Scientist: The target is the phosphatase tensin-type domain of ptn1, a phosphatidylinositol 3,4,5-trisphosphate 3-phosphatase from Schizosaccharomyces pombe.

Its sequence is: EKVNRSFAYLDMVYITSKVIAMSTPAAGIHKLYRNDELDVFKYLTTQLKDNWILLNLCAEETVYHLELFKPNVINYGFQDHNPPPLLFLWAIVMNMDALFQTQPLLTLVVHCKAGKGRTGTVICSYLVAFGGLTAKQSLELYTEKRMVRGHGLTISSQIRYVYYIEILKQFP

The starting minibinder is: ERMRIRMTITPKQIKNLKEVVIIFLLDFVKALRNLTGKELPMSMEVGENEIVVRYGEAILTAVRKEDGSWDIEVDYPKSMEDMFRKRQ

Where is the site?

Colleague: It spans the target's helical stretches Leu86 to Thr102 and Tyr161 to Leu168, with neighbouring strands and loops. All structures and binding outcomes here are computed, not measured. Each variant is compared with the reference, the best design so far.

Scientist: How does changing the binder's aspartate 27 to leucine and methionine 42 to leucine stack up against the start?

Colleague: It is predicted ahead and becomes the reference. In the first helix, Asp27 only grazes target Trp90 and Met94, whereas Leu27 packs against Met94 and makes a backbone hydrogen bond to Trp90. Strand position 42 has no lasting contact, so Leu27 is the likelier contributor, though neither substitution is isolated.

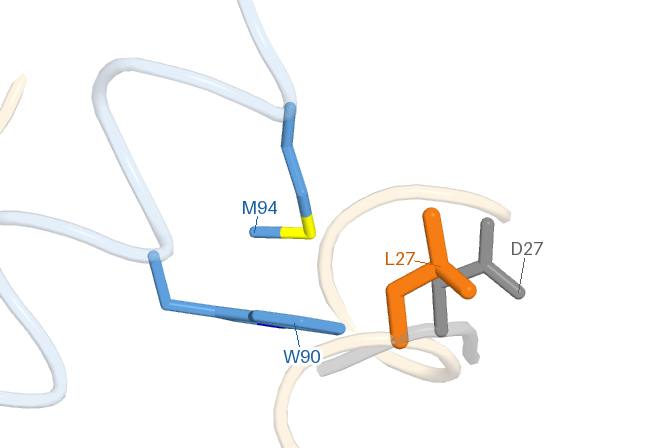
Aspartate 27 (gray) to leucine (orange), with target Trp90 and Met94 (blue). Here and below, any dashes link polar atoms that lie close in one sampled model; some don't hold up in repeat predictions, and the text doesn't count them.

Scientist: Do glutamine 13 to asparagine and leucine 27 to aspartate weaken or strengthen association?

Colleague: They weaken it in the prediction. Loop position 13 loses its glancing contact with target Thr102 and Gln103. Asp27 gives up the packing on target Met94, plausibly because a charge suits that nonpolar side chain poorly.

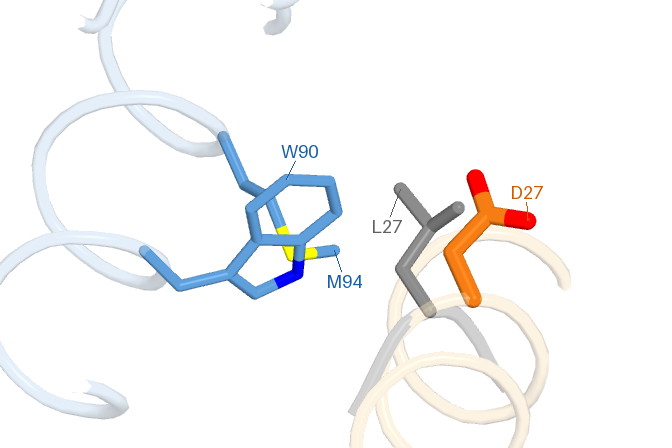
Leucine 27 to aspartate, with target Trp90 and Met94.

Scientist: Do leucine 27 to serine and asparagine 34 to serine disrupt association?

Colleague: Yes, predicted association suffers. Both first-helix serines keep most of the old contacts, but position 34 loses its hydrogen bond to the backbone of target Phe171. Serine may be too short here.

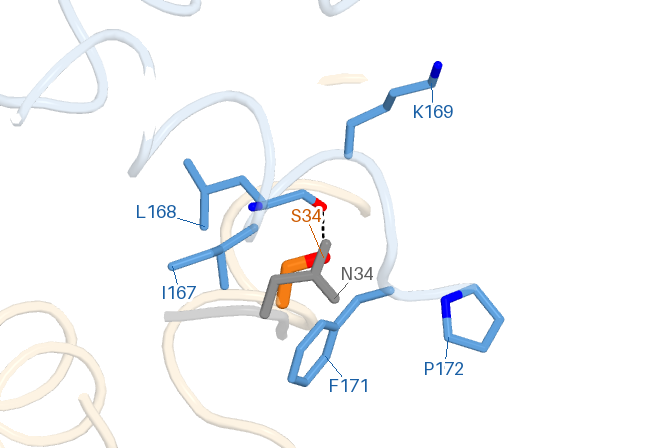
Asparagine 34 to serine, with target Leu168, Phe171 and Pro172.

Scientist: How do glutamine 13 to asparagine and arginine 33 to lysine affect recognition?

Colleague: Modelled recognition suffers. Arg33, in the first helix, brushes target Pro172, while neither new residue holds a contact. The binder shifts and its Phe24 leaves target Met94, but the cause is unclear.

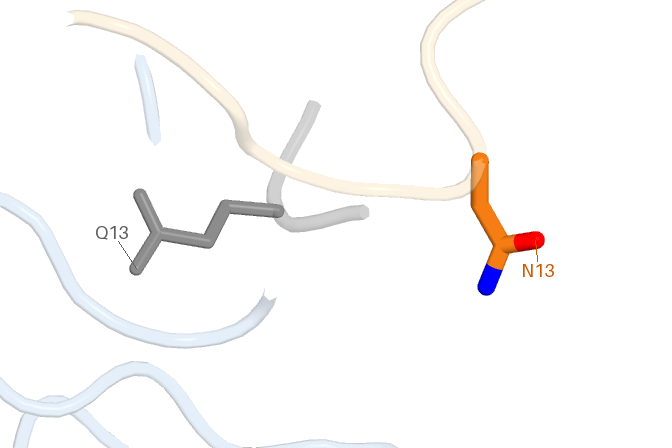
Glutamine 13 to asparagine, with the old binder overlaid on the new pose and no target residue close enough to draw.

Scientist: Do threonine 10 to serine and glutamine 13 to asparagine strengthen binding?

Colleague: No, predicted binding stays about the same, so the reference stands. These loop positions engage the target little or not at all in either design, which may explain the tolerance.

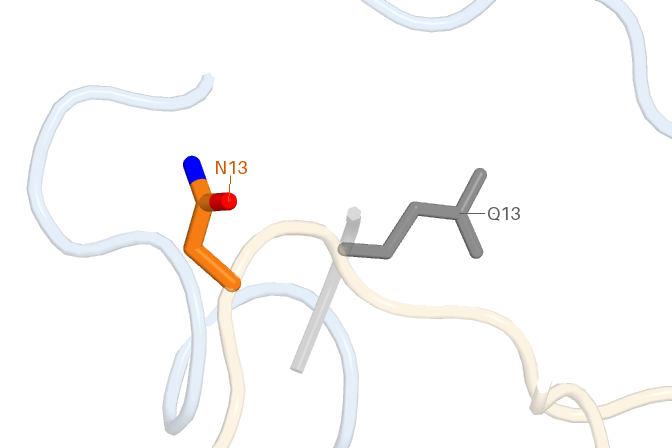
Glutamine 13 to asparagine, with the binders overlaid and no target residue in range.

Scientist: How does glutamine 13 to asparagine with leucine 27 to serine compare with the reference?

Colleague: It is predicted to fall behind. Asn13 gains hydrogen bonds to target Gln103 and the Asp50 backbone, and Ser27 keeps leucine's contacts. However, binder Ile14 leaves target Thr102 and binder Phe24 leaves target Met94, perhaps outweighing the gains.

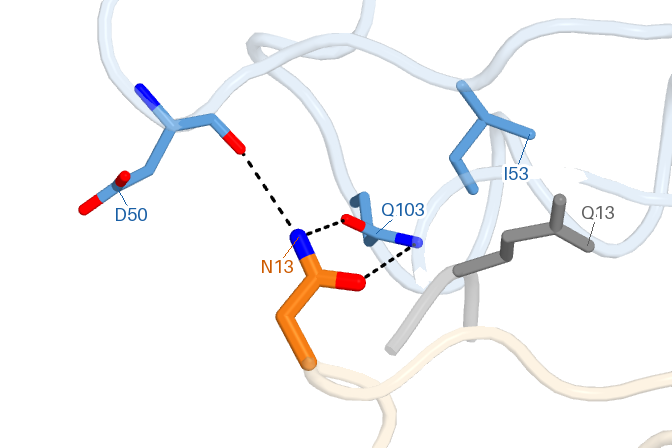
Glutamine 13 to asparagine, overlaid, with target Asp50, Ile53 and Gln103.

Scientist: Do the binder's tyrosine 76 to glutamate and arginine 85 to lysine weaken or strengthen association?

Colleague: They weaken computed association. Lys85, in the second helix, keeps the hydrogen bond to target Tyr161 and adds packing on Tyr164. Strand position 76 still lies against target Leu87, so a charge beside that leucine is a plausible cost.

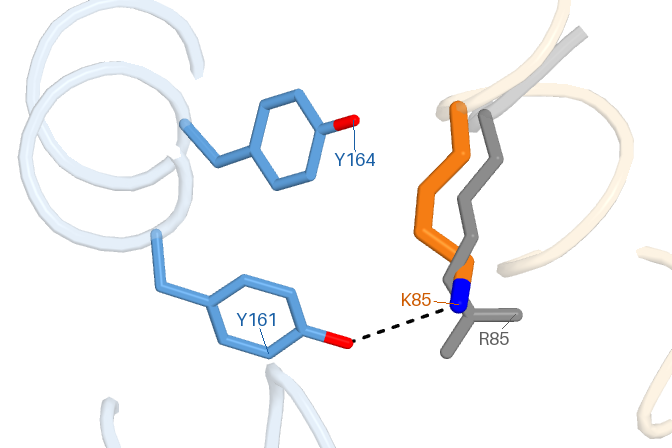
Arginine 85 to lysine, with target Tyr161 and Tyr164.

Scientist: Do leucine 32 to tryptophan and glutamate 81 to leucine disrupt association?

Colleague: Yes, severely in the prediction, which cannot place the binder reliably. In the reference helices, Leu32 rests on target Leu87 and Glu81 hydrogen-bonds to the backbone of target Leu86. Tryptophan may crowd the site, and leucine's side chain cannot make that bond.

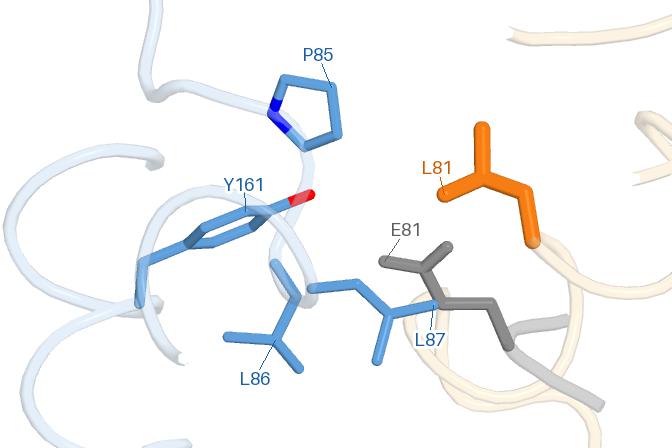
Glutamate 81 to leucine, with target Pro85, Leu86, Leu87 and Tyr161.

Scientist: What do methionine 7 to tyrosine and glutamine 13 to asparagine do to recognition?

Colleague: It is predicted to suffer. Position 7, in the first strand, trades target Asn95 for Ala91, and Asn13 finds no steady partner. Binder Phe24 and Phe28 lose packing on target Ala98 and Trp90 respectively, which may contribute.

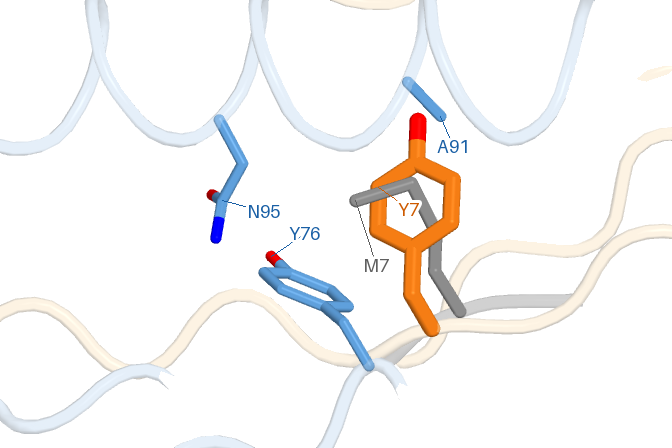
Methionine 7 to tyrosine, with target Tyr76, Ala91 and Asn95.

Scientist: Do phenylalanine 28 to leucine and phenylalanine 84 to methionine strengthen binding?

Colleague: No, modelled binding gets weaker. In the first helix, position 28 trades target Trp90 for Leu87. In the second, Met84 keeps phenylalanine's target partners, Leu86, Tyr164, Ile167 and Leu168. Aromatic rings may fill these hydrophobic surfaces better.

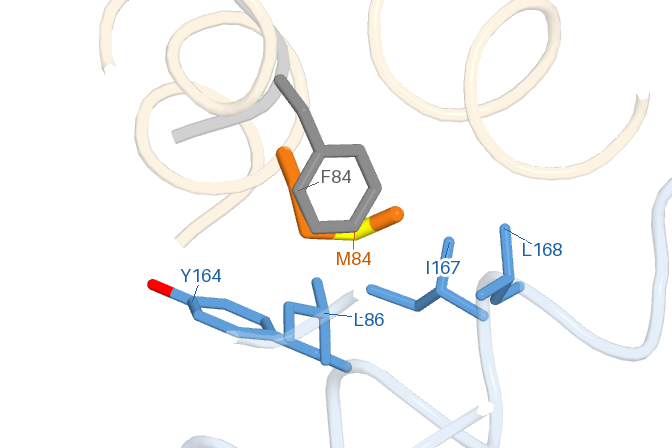
Phenylalanine 84 to methionine, with target Leu86, Tyr164, Ile167 and Leu168.

Scientist: How does methionine 7 to phenylalanine with asparagine 34 to aspartate stack up?

Colleague: It is predicted ahead, and both substitutions join the reference. Phe7 leaves target Asn95 for the rings of target Tyr76 and Phe88, which tyrosine did not engage. Asp34 trades bonds to the target's Leu168 and Phe171 backbone for a bond to Trp90. The pose shifts, and binder Thr8 and Thr10 bond to the target backbone at Asn75 and Val73. Neither substitution can take sole credit.

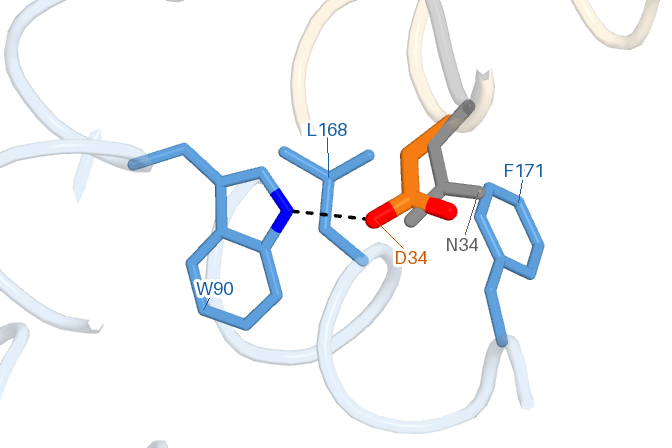
Asparagine 34 to aspartate, overlaid, with target Trp90, Leu168 and Phe171.

Scientist: Do aspartate 34 to glutamine and proline 41 to glutamate weaken or strengthen association?

Colleague: They greatly weaken predicted association. Gln34 still bonds to target Trp90 and reaches the Pro172 backbone, but stops packing on Phe171. The binder shifts, losing bonds to target Asn75 and Val73. Loop position 41 has no steady contact either way, though proline may help shape the binder.

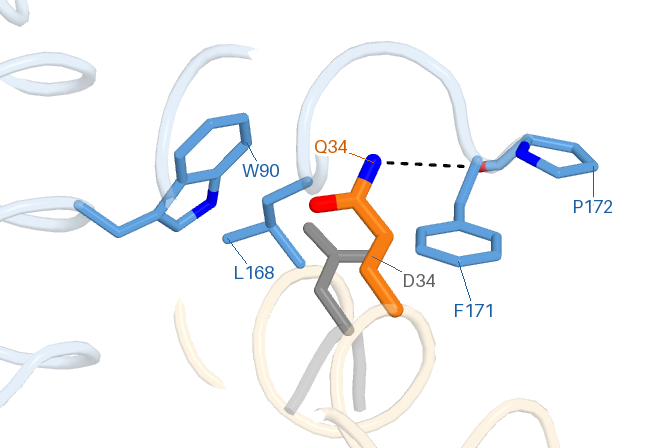
Aspartate 34 to glutamine, with target Trp90, Phe171 and Pro172.

Scientist: Do threonine 8 to serine and threonine 10 to tryptophan disrupt association?

Colleague: Yes, the modelled loss is large. Trp10 packs against target Val73 and Ile74, but the pose moves and the backbone-to-backbone bonds with Asn75 and Val73 disappear. Branched threonine favors an extended backbone, so it may support pairing along the first strand and adjoining loop.

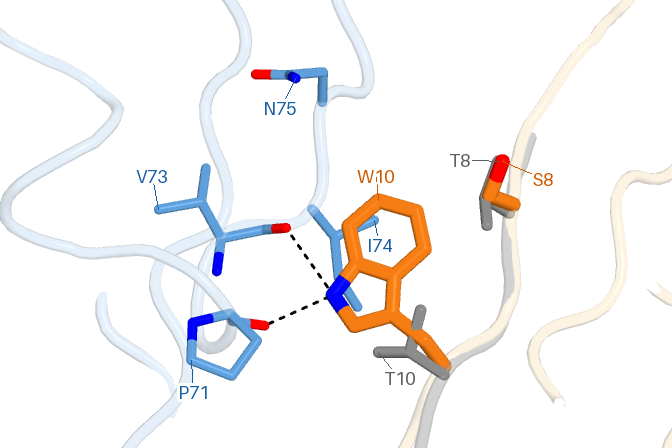
Threonine 8 to serine and threonine 10 to tryptophan, overlaid, with target Pro71, Val73, Ile74 and Asn75.

Scientist: Can you explain how glutamine 13 to asparagine and leucine 27 to asparagine affect recognition?

Colleague: Predicted recognition improves greatly, making this the reference. Asn27 retains the packing on target Met94 and adds a hydrogen bond to Asn95. Asn13 keeps glutamine's bonds to the target backbone at Asp50 and Trp52, while its own backbone bonds to Gln103. Earlier Asn13 variants bring no gain, so any benefit may depend on this pose or on Asn27.

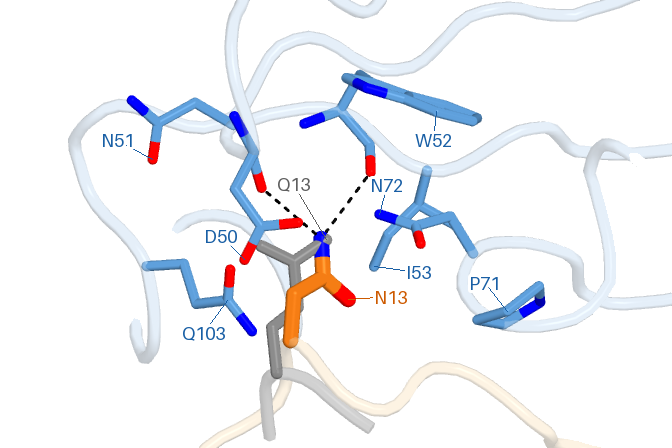
Glutamine 13 to asparagine, with target Asp50, Trp52 and Gln103.

Scientist: Do aspartate 34 to serine and leucine 35 to isoleucine strengthen binding?

Colleague: No, it is expected to weaken. In the first helix, Ile35 keeps leucine's contacts with target Leu86, Leu87 and Leu168. Ser34 merely skims target Trp90 and Phe171, so losing aspartate's bond and packing is the likelier cause.

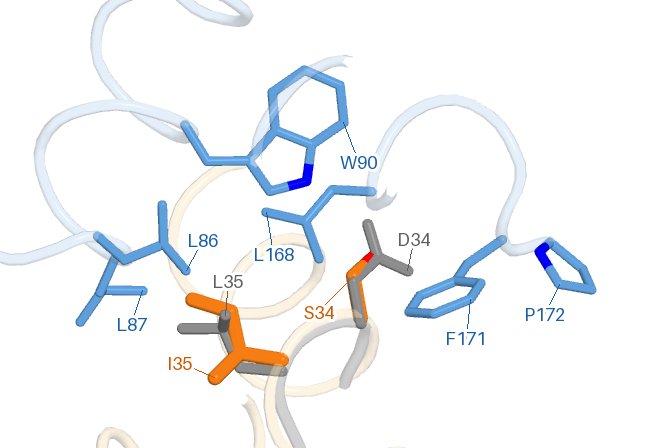
Aspartate 34 to serine and leucine 35 to isoleucine, with target Leu86, Leu87, Trp90, Leu168 and Phe171.

Scientist: Which design is best overall?

Colleague: The one carrying Phe7, Asn13, Asn27, Asp34 and Leu42. It is predicted to bind far better than the start, with a confidently modelled interface.

Its sequence is: ERMRIRFTITPKNIKNLKEVVIIFLLNFVKALRDLTGKELPLSMEVGENEIVVRYGEAILTAVRKEDGSWDIEVDYPKSMEDMFRKRQ

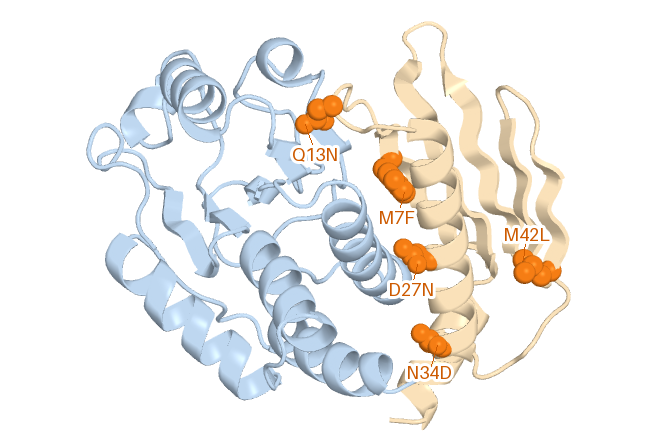
The final complex, with the target pale blue, the binder pale orange and side chains that differ from the start as orange spheres.

Scientist: What does this target want from a binder?

Colleague: The predictions favor a hydrophobic centre, with binder Phe7 against target Tyr76 and Phe88, binder Phe28, Leu32 and Leu35 around target Leu87, and binder Phe84 against target Leu86 and Tyr164. Around it they favor hydrogen bonding from the binder: Thr8 and Thr10 for strand pairing, small amides at 13 and 27, Asp34 toward target Trp90, and Glu81 toward the backbone of target Leu86.

The substitutions come in pairs, so individual preferences are inferences. With that caution, the predictions favor avoiding acidic residues at binder positions 27 and 76, serine or glutamine at 34, tryptophan at 10 or 32, leucine at 81, and loss of the rings at 28 and 84.